This site poses a problem of mixed chemistry. Its aromatic and aliphatic side chains sit among lysines, arginines and glutamates, so a binder has to cover hydrophobic surface without stranding the charges around it. The target is a RelE family toxin from a type II toxin-antitoxin system of an unclassified Campylobacter, and the binder is an antibody Fv. Every structure and outcome here is a computed prediction, untested by experiment.

Target: MQWRIDFHKEVYKEFEKIGKVDSLFIIDKLKEFEKSYSEEFEKELIKIKKIKKLKTKSNIYRLRLRTFRVLYAKNNGILRLLVVRVRHRKNAYQNLETLDNIVENFENKIEQE

Starting design: VH: EVQLQQSGAELVKPGASVKLSCTASGFTITNYYIHWVKQRPEQGLEWIGRIYPGNGKTKYDPKFQGKATITADTSSNSAYLQLSSLTSEDTAVYYCSRQDSSTPIDYWGQGTLVTVSA VL: DIQMTQSPSSLSASLGGKVTITCKASQDVVYQLAWYQHKPGKGPRLLIHYAQLELPGIPSRFSGSGSGRDYSFSISNLEPEDIATYYCLQSYSLSTFGGGTKLEIK

Folding the sequences together gives this model.
Amino acid sequence: MQWRIDFHKEVYKEFEKIGKVDSLFIIDKLKEFEKSYSEEFEKELIKIKKIKKLKTKSNIYRLRLRTFRVLYAKNNGILRLLVVRVRHRKNAYQNLETLDNIVENFENKIEQE
Amino acid sequence: EVQLQQSGAELVKPGASVKLSCTASGFTITNYYIHWVKQRPEQGLEWIGRIYPGNGKTKYDPKFQGKATITADTSSNSAYLQLSSLTSEDTAVYYCSRQDSSTPIDYWGQGTLVTVSA
Amino acid sequence: DIQMTQSPSSLSASLGGKVTITCKASQDVVYQLAWYQHKPGKGPRLLIHYAQLELPGIPSRFSGSGSGRDYSFSISNLEPEDIATYYCLQSYSLSTFGGGTKLEIK
């Protein structure tokens, strides 16, 4: 079963701020991550601290990609990951509570459409 | 190398059906969307629909509901477009193409000409 | 359904010049807009994705910009190989091509 990555609409605005070279790098690495993703693979990356589950109301995970941080949620029922933030490490953890509604709505999806 | 190889040209009569094929090499279609696109002579590109072979789900432009049926066969790494009740308006070149999930369509087949003539 | 209005439908320009093509969507497509080059006898070629990101190997004289409903594509320093028809494609909701722009170089 293959998991798929989607981007929340605000992430496209973040790509614009990040610039072309770094956005292409991040997208390429997220494609590699998508192809390798399983919950077992996620646990391995947590063990080596490449991924961390954040201490937030909603279930947000953070992936490290060089100086960037990718925040994502997952939905096992439809095999989807939703990227909700892509930022430089200095700005990645600001106002995390603004993501809770997005993540909770995504977690409750029954069908991908 | 990523390739989409399409079946050969078709000459068919009005009212018949035709089934076009699109065979992938260099990737496994179960992991991608496969799209079909129509281009009438001297006209622009029209999106017909897509399939995700990994789960068999399809989506169509409303204009092609009932005209087009998109299927896939993962064992042959192939996708198909069936066109029913052919008319002269179905005379066109038909393209298959690939989309990775979060990026746009990146690779296209060479096109298949369908000619509907009495 | 999202409609895409691409302008102009045709262009004629000189070698070394610059052209700009626009696509307007009937609703916000949130950067999910790509630009394609299409030459007769071949499948279309993806040039730009997410409105603004050139693929590896695409010359920098091709550029894209825009947001919301309004997107632009430009070719600077026109070369003979740029003779083609260009299309935008939205993929925010289903997929919809613009009507195309046929580029000729005189």

Numbering runs sequentially along each chain, with no antibody scheme applied. At the start, light-chain Y31, Q32 and Y50 gather around target Y12, while heavy-chain CDR-H3 reaches target F7, K31 and E34.

The way I see it, heavy-chain Y33F/light-chain Q52M is a large predicted loss for binding. The tyrosine only grazes target R4, and the glutamine target F15, E16 and K20, yet the mutant has no reliable pose. Both mutations remove polar groups, but such faint contacts do not explain the result.

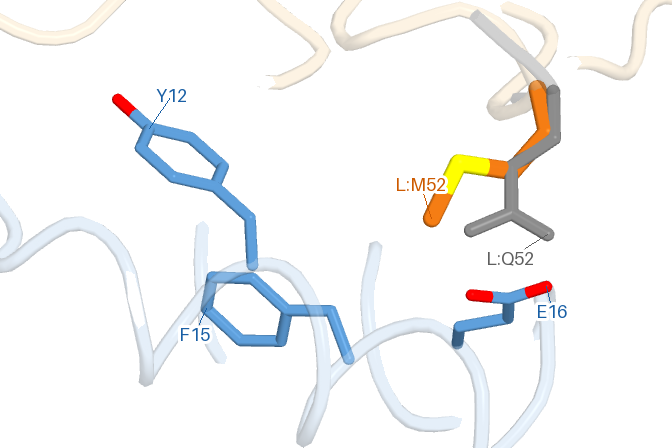
Light-chain Q52M by target Y12, F15 and E16, with the old side chain gray, the new one orange and target residues blue. The close-ups each come from a single predicted structure, whose polar contacts are dashed; the text follows the consensus of the predictions, so the two can differ.

Modelling places light-chain L53K far below the starting design. The leucine lies against target K20, S23 and L24, and with lysine no dependable pose emerges. A positive charge probably suits neither the hydrophobic L24 nor the like-charged K20.

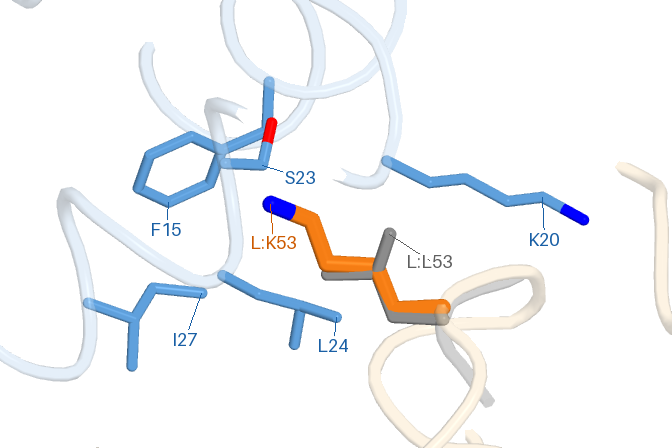
Light-chain L53K, overlaid on the earlier pose, by target K20, S23 and L24.

Heavy-chain S101W/S102D is a large predicted loss. Heavy-chain S101 hydrogen bonds to target E34 and its neighbor S102 touches target F7, whereas the mutant cannot be placed with confidence. Tryptophan may crowd the site, or aspartate may be ill suited to an aromatic neighbor.

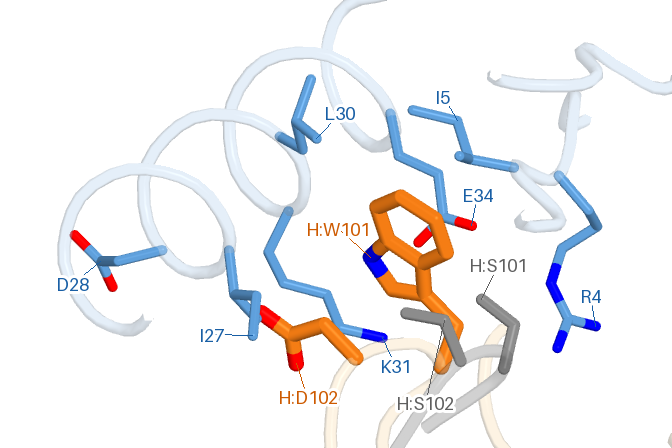
Heavy-chain S101W/S102D, overlaid on the earlier pose, by target I5, L30, K31 and E34.

As I read the prediction, light-chain V30K is a severe loss for binding. The valine merely brushes target K9 and Y12, and the mutant's pose is uncertain. Repulsion from target K9 and nearby K13 is a plausible cause.

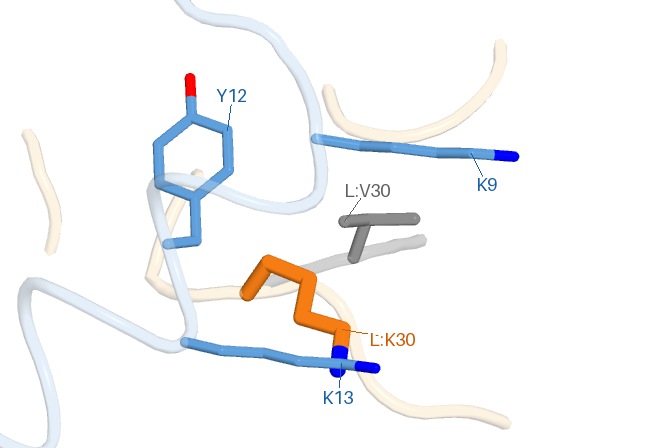
Light-chain V30K by target K9, Y12 and K13.

Light-chain Q32V comes out far below the starting design in the model. Glutamine rests against target Y12, and valine leaves no trustworthy pose. The shorter, branched side chain may be unable to meet the ring in the same way.

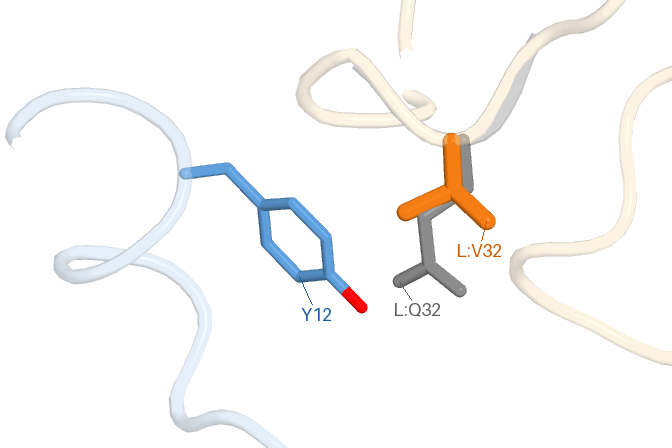
Light-chain Q32V, overlaid on the earlier pose, by target Y12.

Heavy-chain I29N/S102I is a predicted gain and becomes the best design so far. Heavy-chain position 29 has no stable target contact before or after. At heavy-chain 102, serine touches only target F7, while isoleucine reaches target I5, F7, L30 and K31. Hydrogen bonds also form from heavy-chain Y33, S101 and T103 to target R4, the I5 backbone and K31, respectively. Filling a hydrophobic patch is the likely benefit, though neither mutation is tested alone.

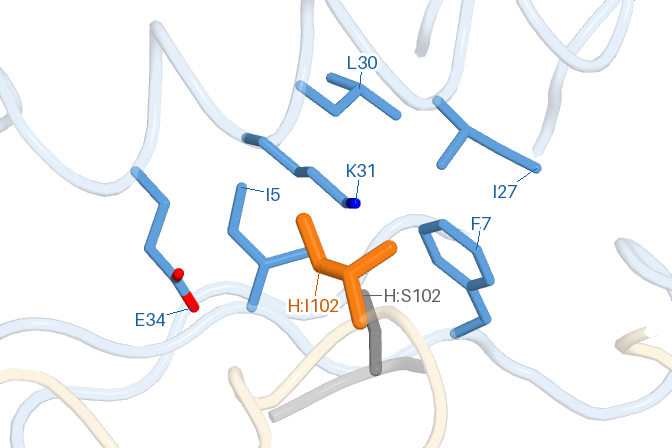
Heavy-chain S102I among target I5, F7, I27, L30, K31 and E34.

To my eye, heavy-chain Y33R/light-chain Y31H is a predicted loss. The arginine gains a salt bridge to target E113, but replaces a hydrogen bond to target R4 with a like charge nearby. The histidine keeps the tyrosine's contact with target Y12 and drops K13. The new salt bridge apparently cannot cover these costs.

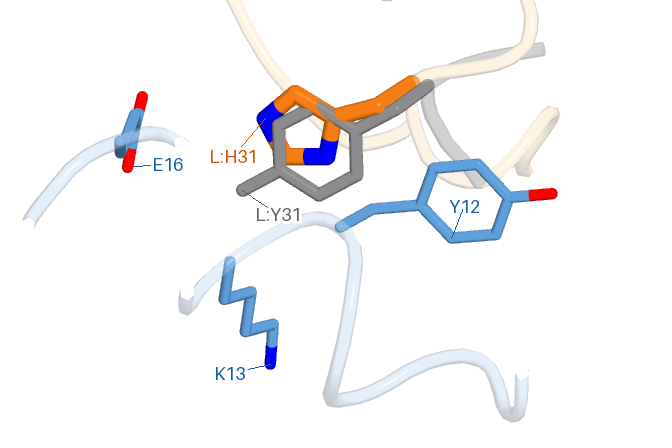
Light-chain Y31H by target Y12, K13 and E16.

Modelling puts heavy-chain Y32D/D100K below the best design so far. The pose shifts, and the new aspartate pairs with target R4, giving up the tyrosine's hydrogen bond to target K35. The lysine forfeits a salt bridge to target K31 and lands beside R4, as does heavy-chain R98. This crowding of positive charge probably works against the mutant.

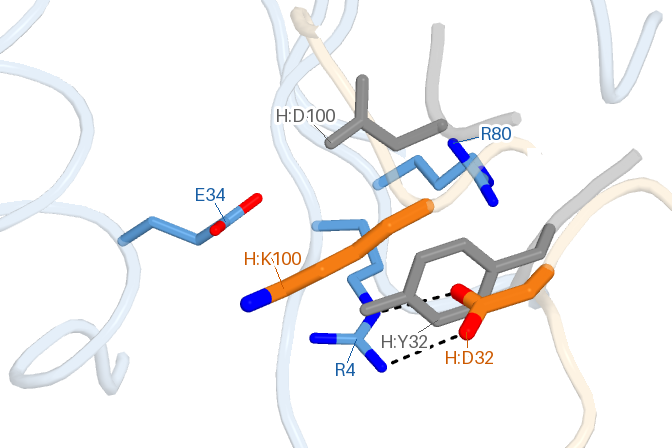
Heavy-chain Y32D/D100K by target R4, E34 and R80, with the old binder overlaid on the new pose.

Heavy-chain Y33I/light-chain Y31H is a predicted loss. Isoleucine cannot keep the hydrogen bond to target R4, histidine again misses target K13, and heavy-chain Y32 releases target K35. Since both mutants with this histidine fall behind, it may contribute, but each also loses the R4 hydrogen bond.

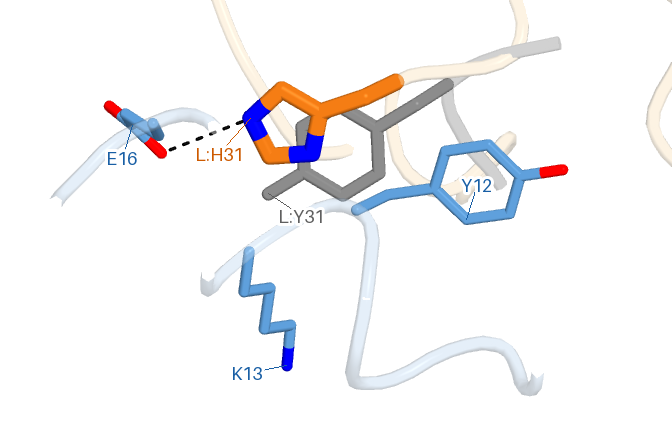
Light-chain Y31H, from the mutant with heavy-chain Y33I, by target Y12, K13 and E16.

The way I see it, light-chain Y50R/P56R is a large loss for predicted binding. The tyrosine nestles among target F7, Y12, F15 and I27, while the proline only skims target L24. With two arginines, no credible pose remains. Forcing a full charge into that hydrophobic cluster is the likelier problem.

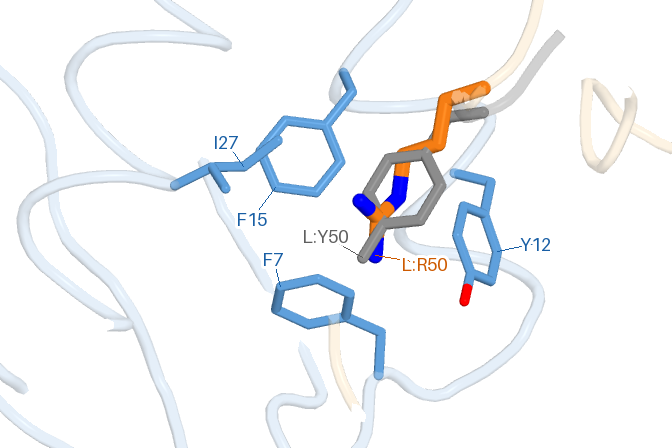
Light-chain Y50R by target F7, Y12, F15 and I27.

Heavy-chain N31D/light-chain Q32N is modelled below the best design so far. Heavy-chain position 31 grazes target Q2 either way. The new asparagine hydrogen bonds to target Y12 where glutamine packs against it, and light-chain Y50 loses target F15. Packing may be worth more here than the added bond.

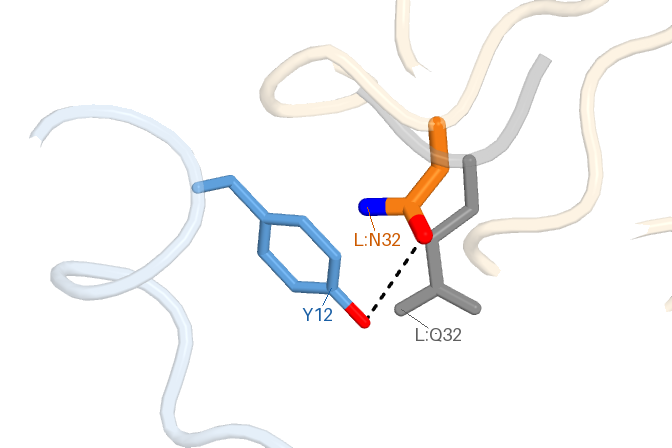
Light-chain Q32N by target Y12.

Light-chain Y50K/E54R is a large predicted loss. It puts a charge where tyrosine meets the target's aromatic cluster and reverses the charge that pairs with target K20. Either could explain why the mutant finds no convincing pose.

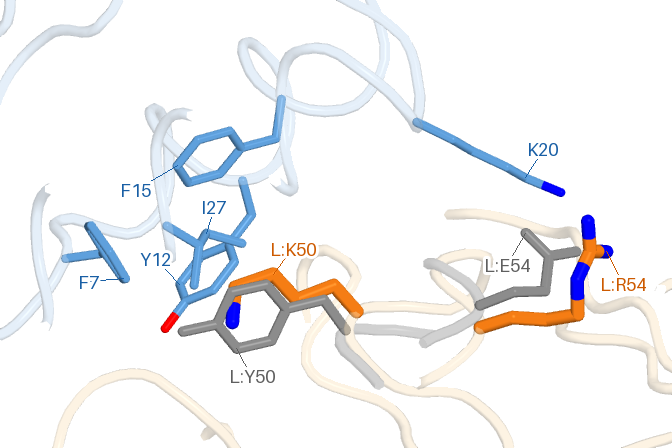
Light-chain Y50K/E54R by target F7, Y12, F15, K20 and I27.

I read heavy-chain D100T/light-chain Y31W as a predicted loss. Threonine gives up the salt bridge to target K31 and only brushes target R4. Tryptophan sits against target S23 instead of Y12 and K13, and heavy-chain Y32 and Y33 lose their hydrogen bonds. Both the missing charge and the added bulk could unsettle the interface.

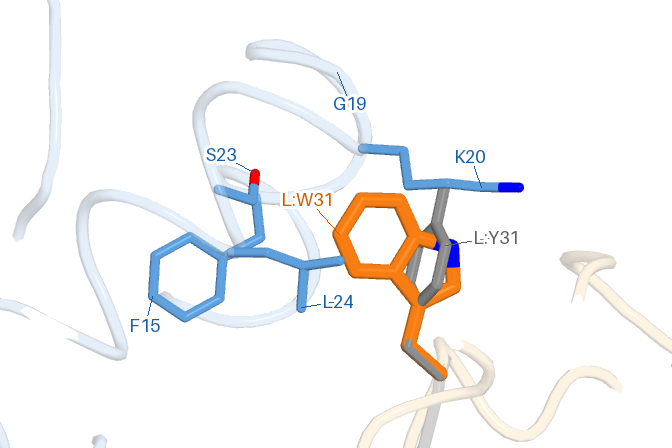
Light-chain Y31W by target F15, K20, S23 and L24, with the old binder overlaid on the new pose.

Modelling places heavy-chain Q99E/light-chain Y31M above the best design so far, so both mutations carry forward. Heavy-chain position 99 makes no lasting target contact in either form. Methionine trades target Y12 and K13 for E16. Meanwhile, heavy-chain N31 and Y32 take over target R4 from heavy-chain Y33 and Y52, with N31 also bonding to the target Q2 backbone and Y32 leaving target K35. A flexible methionine may let the interface settle, or the glutamate may suit the basic surface from a distance; the contacts do not decide.

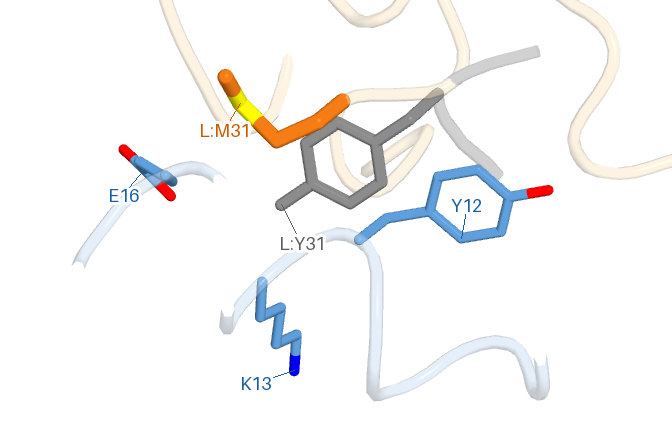
Light-chain Y31M by target Y12, K13 and E16.

Light-chain Y50H is a predicted gain and is kept. Histidine holds target Y12 and F15 but lets go of F7 and I27. Heavy-chain I102 now reaches target I27 and heavy-chain S101 bonds to the target I5 backbone, although light-chain Y92 loses target K9. Unlike lysine or arginine, histidine offers a mostly neutral aromatic ring, and its smaller size may let CDR-H3 seat better.

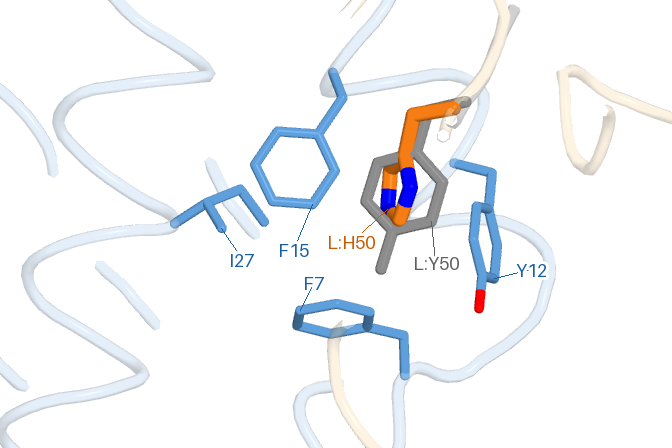
Light-chain Y50H by target F7, Y12, F15 and I27.

The way I see it, heavy-chain G54I/light-chain Q32G is a predicted loss. Isoleucine adds packing with target I78 and L79 where glycine has none, and heavy-chain Y52 also engages I78. However, the new light-chain glycine abandons target Y12, heavy-chain N31 stops packing against target R4, and heavy-chain Y33 leaves target Q112 and E113. The fresh contacts seem not to repay those lost.

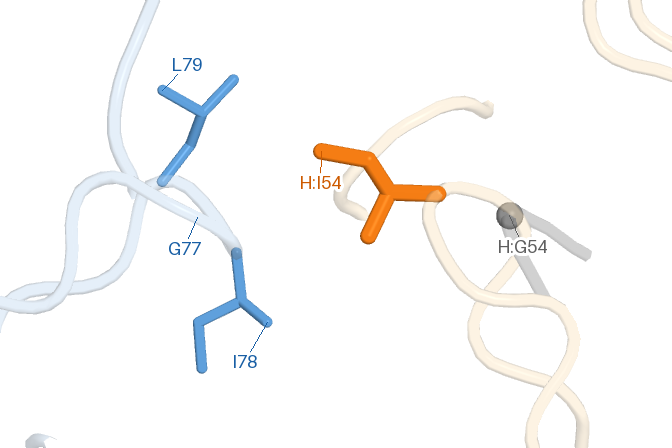
Heavy-chain G54I by target G77, I78 and L79.

The best design overall carries heavy-chain I29N/Q99E/S102I and light-chain Y31M/Y50H. It is predicted to bind far better than the start, with a confidently modelled interface.

Final design: VH: EVQLQQSGAELVKPGASVKLSCTASGFTNTNYYIHWVKQRPEQGLEWIGRIYPGNGKTKYDPKFQGKATITADTSSNSAYLQLSSLTSEDTAVYYCSREDSITPIDYWGQGTLVTVSA VL: DIQMTQSPSSLSASLGGKVTITCKASQDVVMQLAWYQHKPGKGPRLLIHHAQLELPGIPSRFSGSGSGRDYSFSISNLEPEDIATYYCLQSYSLSTFGGGTKLEIK

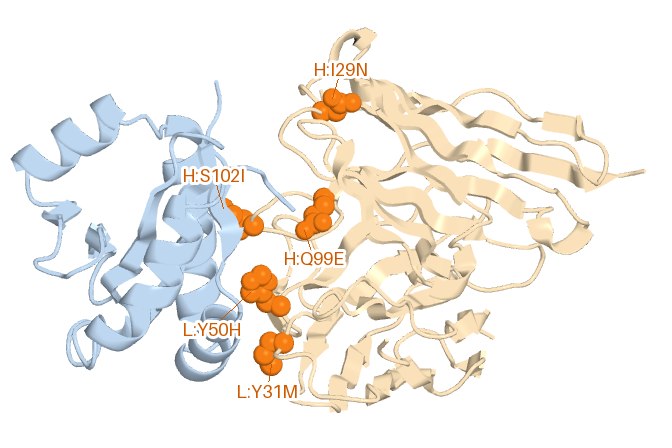
The final complex, with the target pale blue, the binder pale orange and side chains that differ from the start as orange spheres.

For this target, the predictions favor a hydrophobic center with well-matched polar edges. Heavy-chain 102 suits isoleucine, which ends up against target I5, F7, I27, L30, K31 and E34. Beside it, a small heavy-chain S101 bonds to the target I5 backbone and E34. In the light chain, position 50 favors a compact aromatic ring against target Y12 and F15, Q32 and M31 pack around target Y12, and L53 covers target L24.

At the edges, the predictions favor keeping acids near the target's basic residues: light-chain E54 pairs with target K20, and heavy-chain D100 finally pairs with target R4, despite lying close to target E34. Heavy-chain N31 and Y32 also hold R4, while heavy-chain Y33 and CDR-H2 engage the target's C-terminal E111, Q112 and E113.

The main thing to avoid is new positive charge at this interface. Every mutant that adds lysine or arginine is predicted to bind worse, although only light-chain V30K and L53K test this alone. Mutants that shorten light-chain Q32 or replace heavy-chain Y33 also fare worse, the latter always alongside another mutation. An added salt bridge or hydrogen bond is no assurance of a predicted gain when it displaces existing contacts.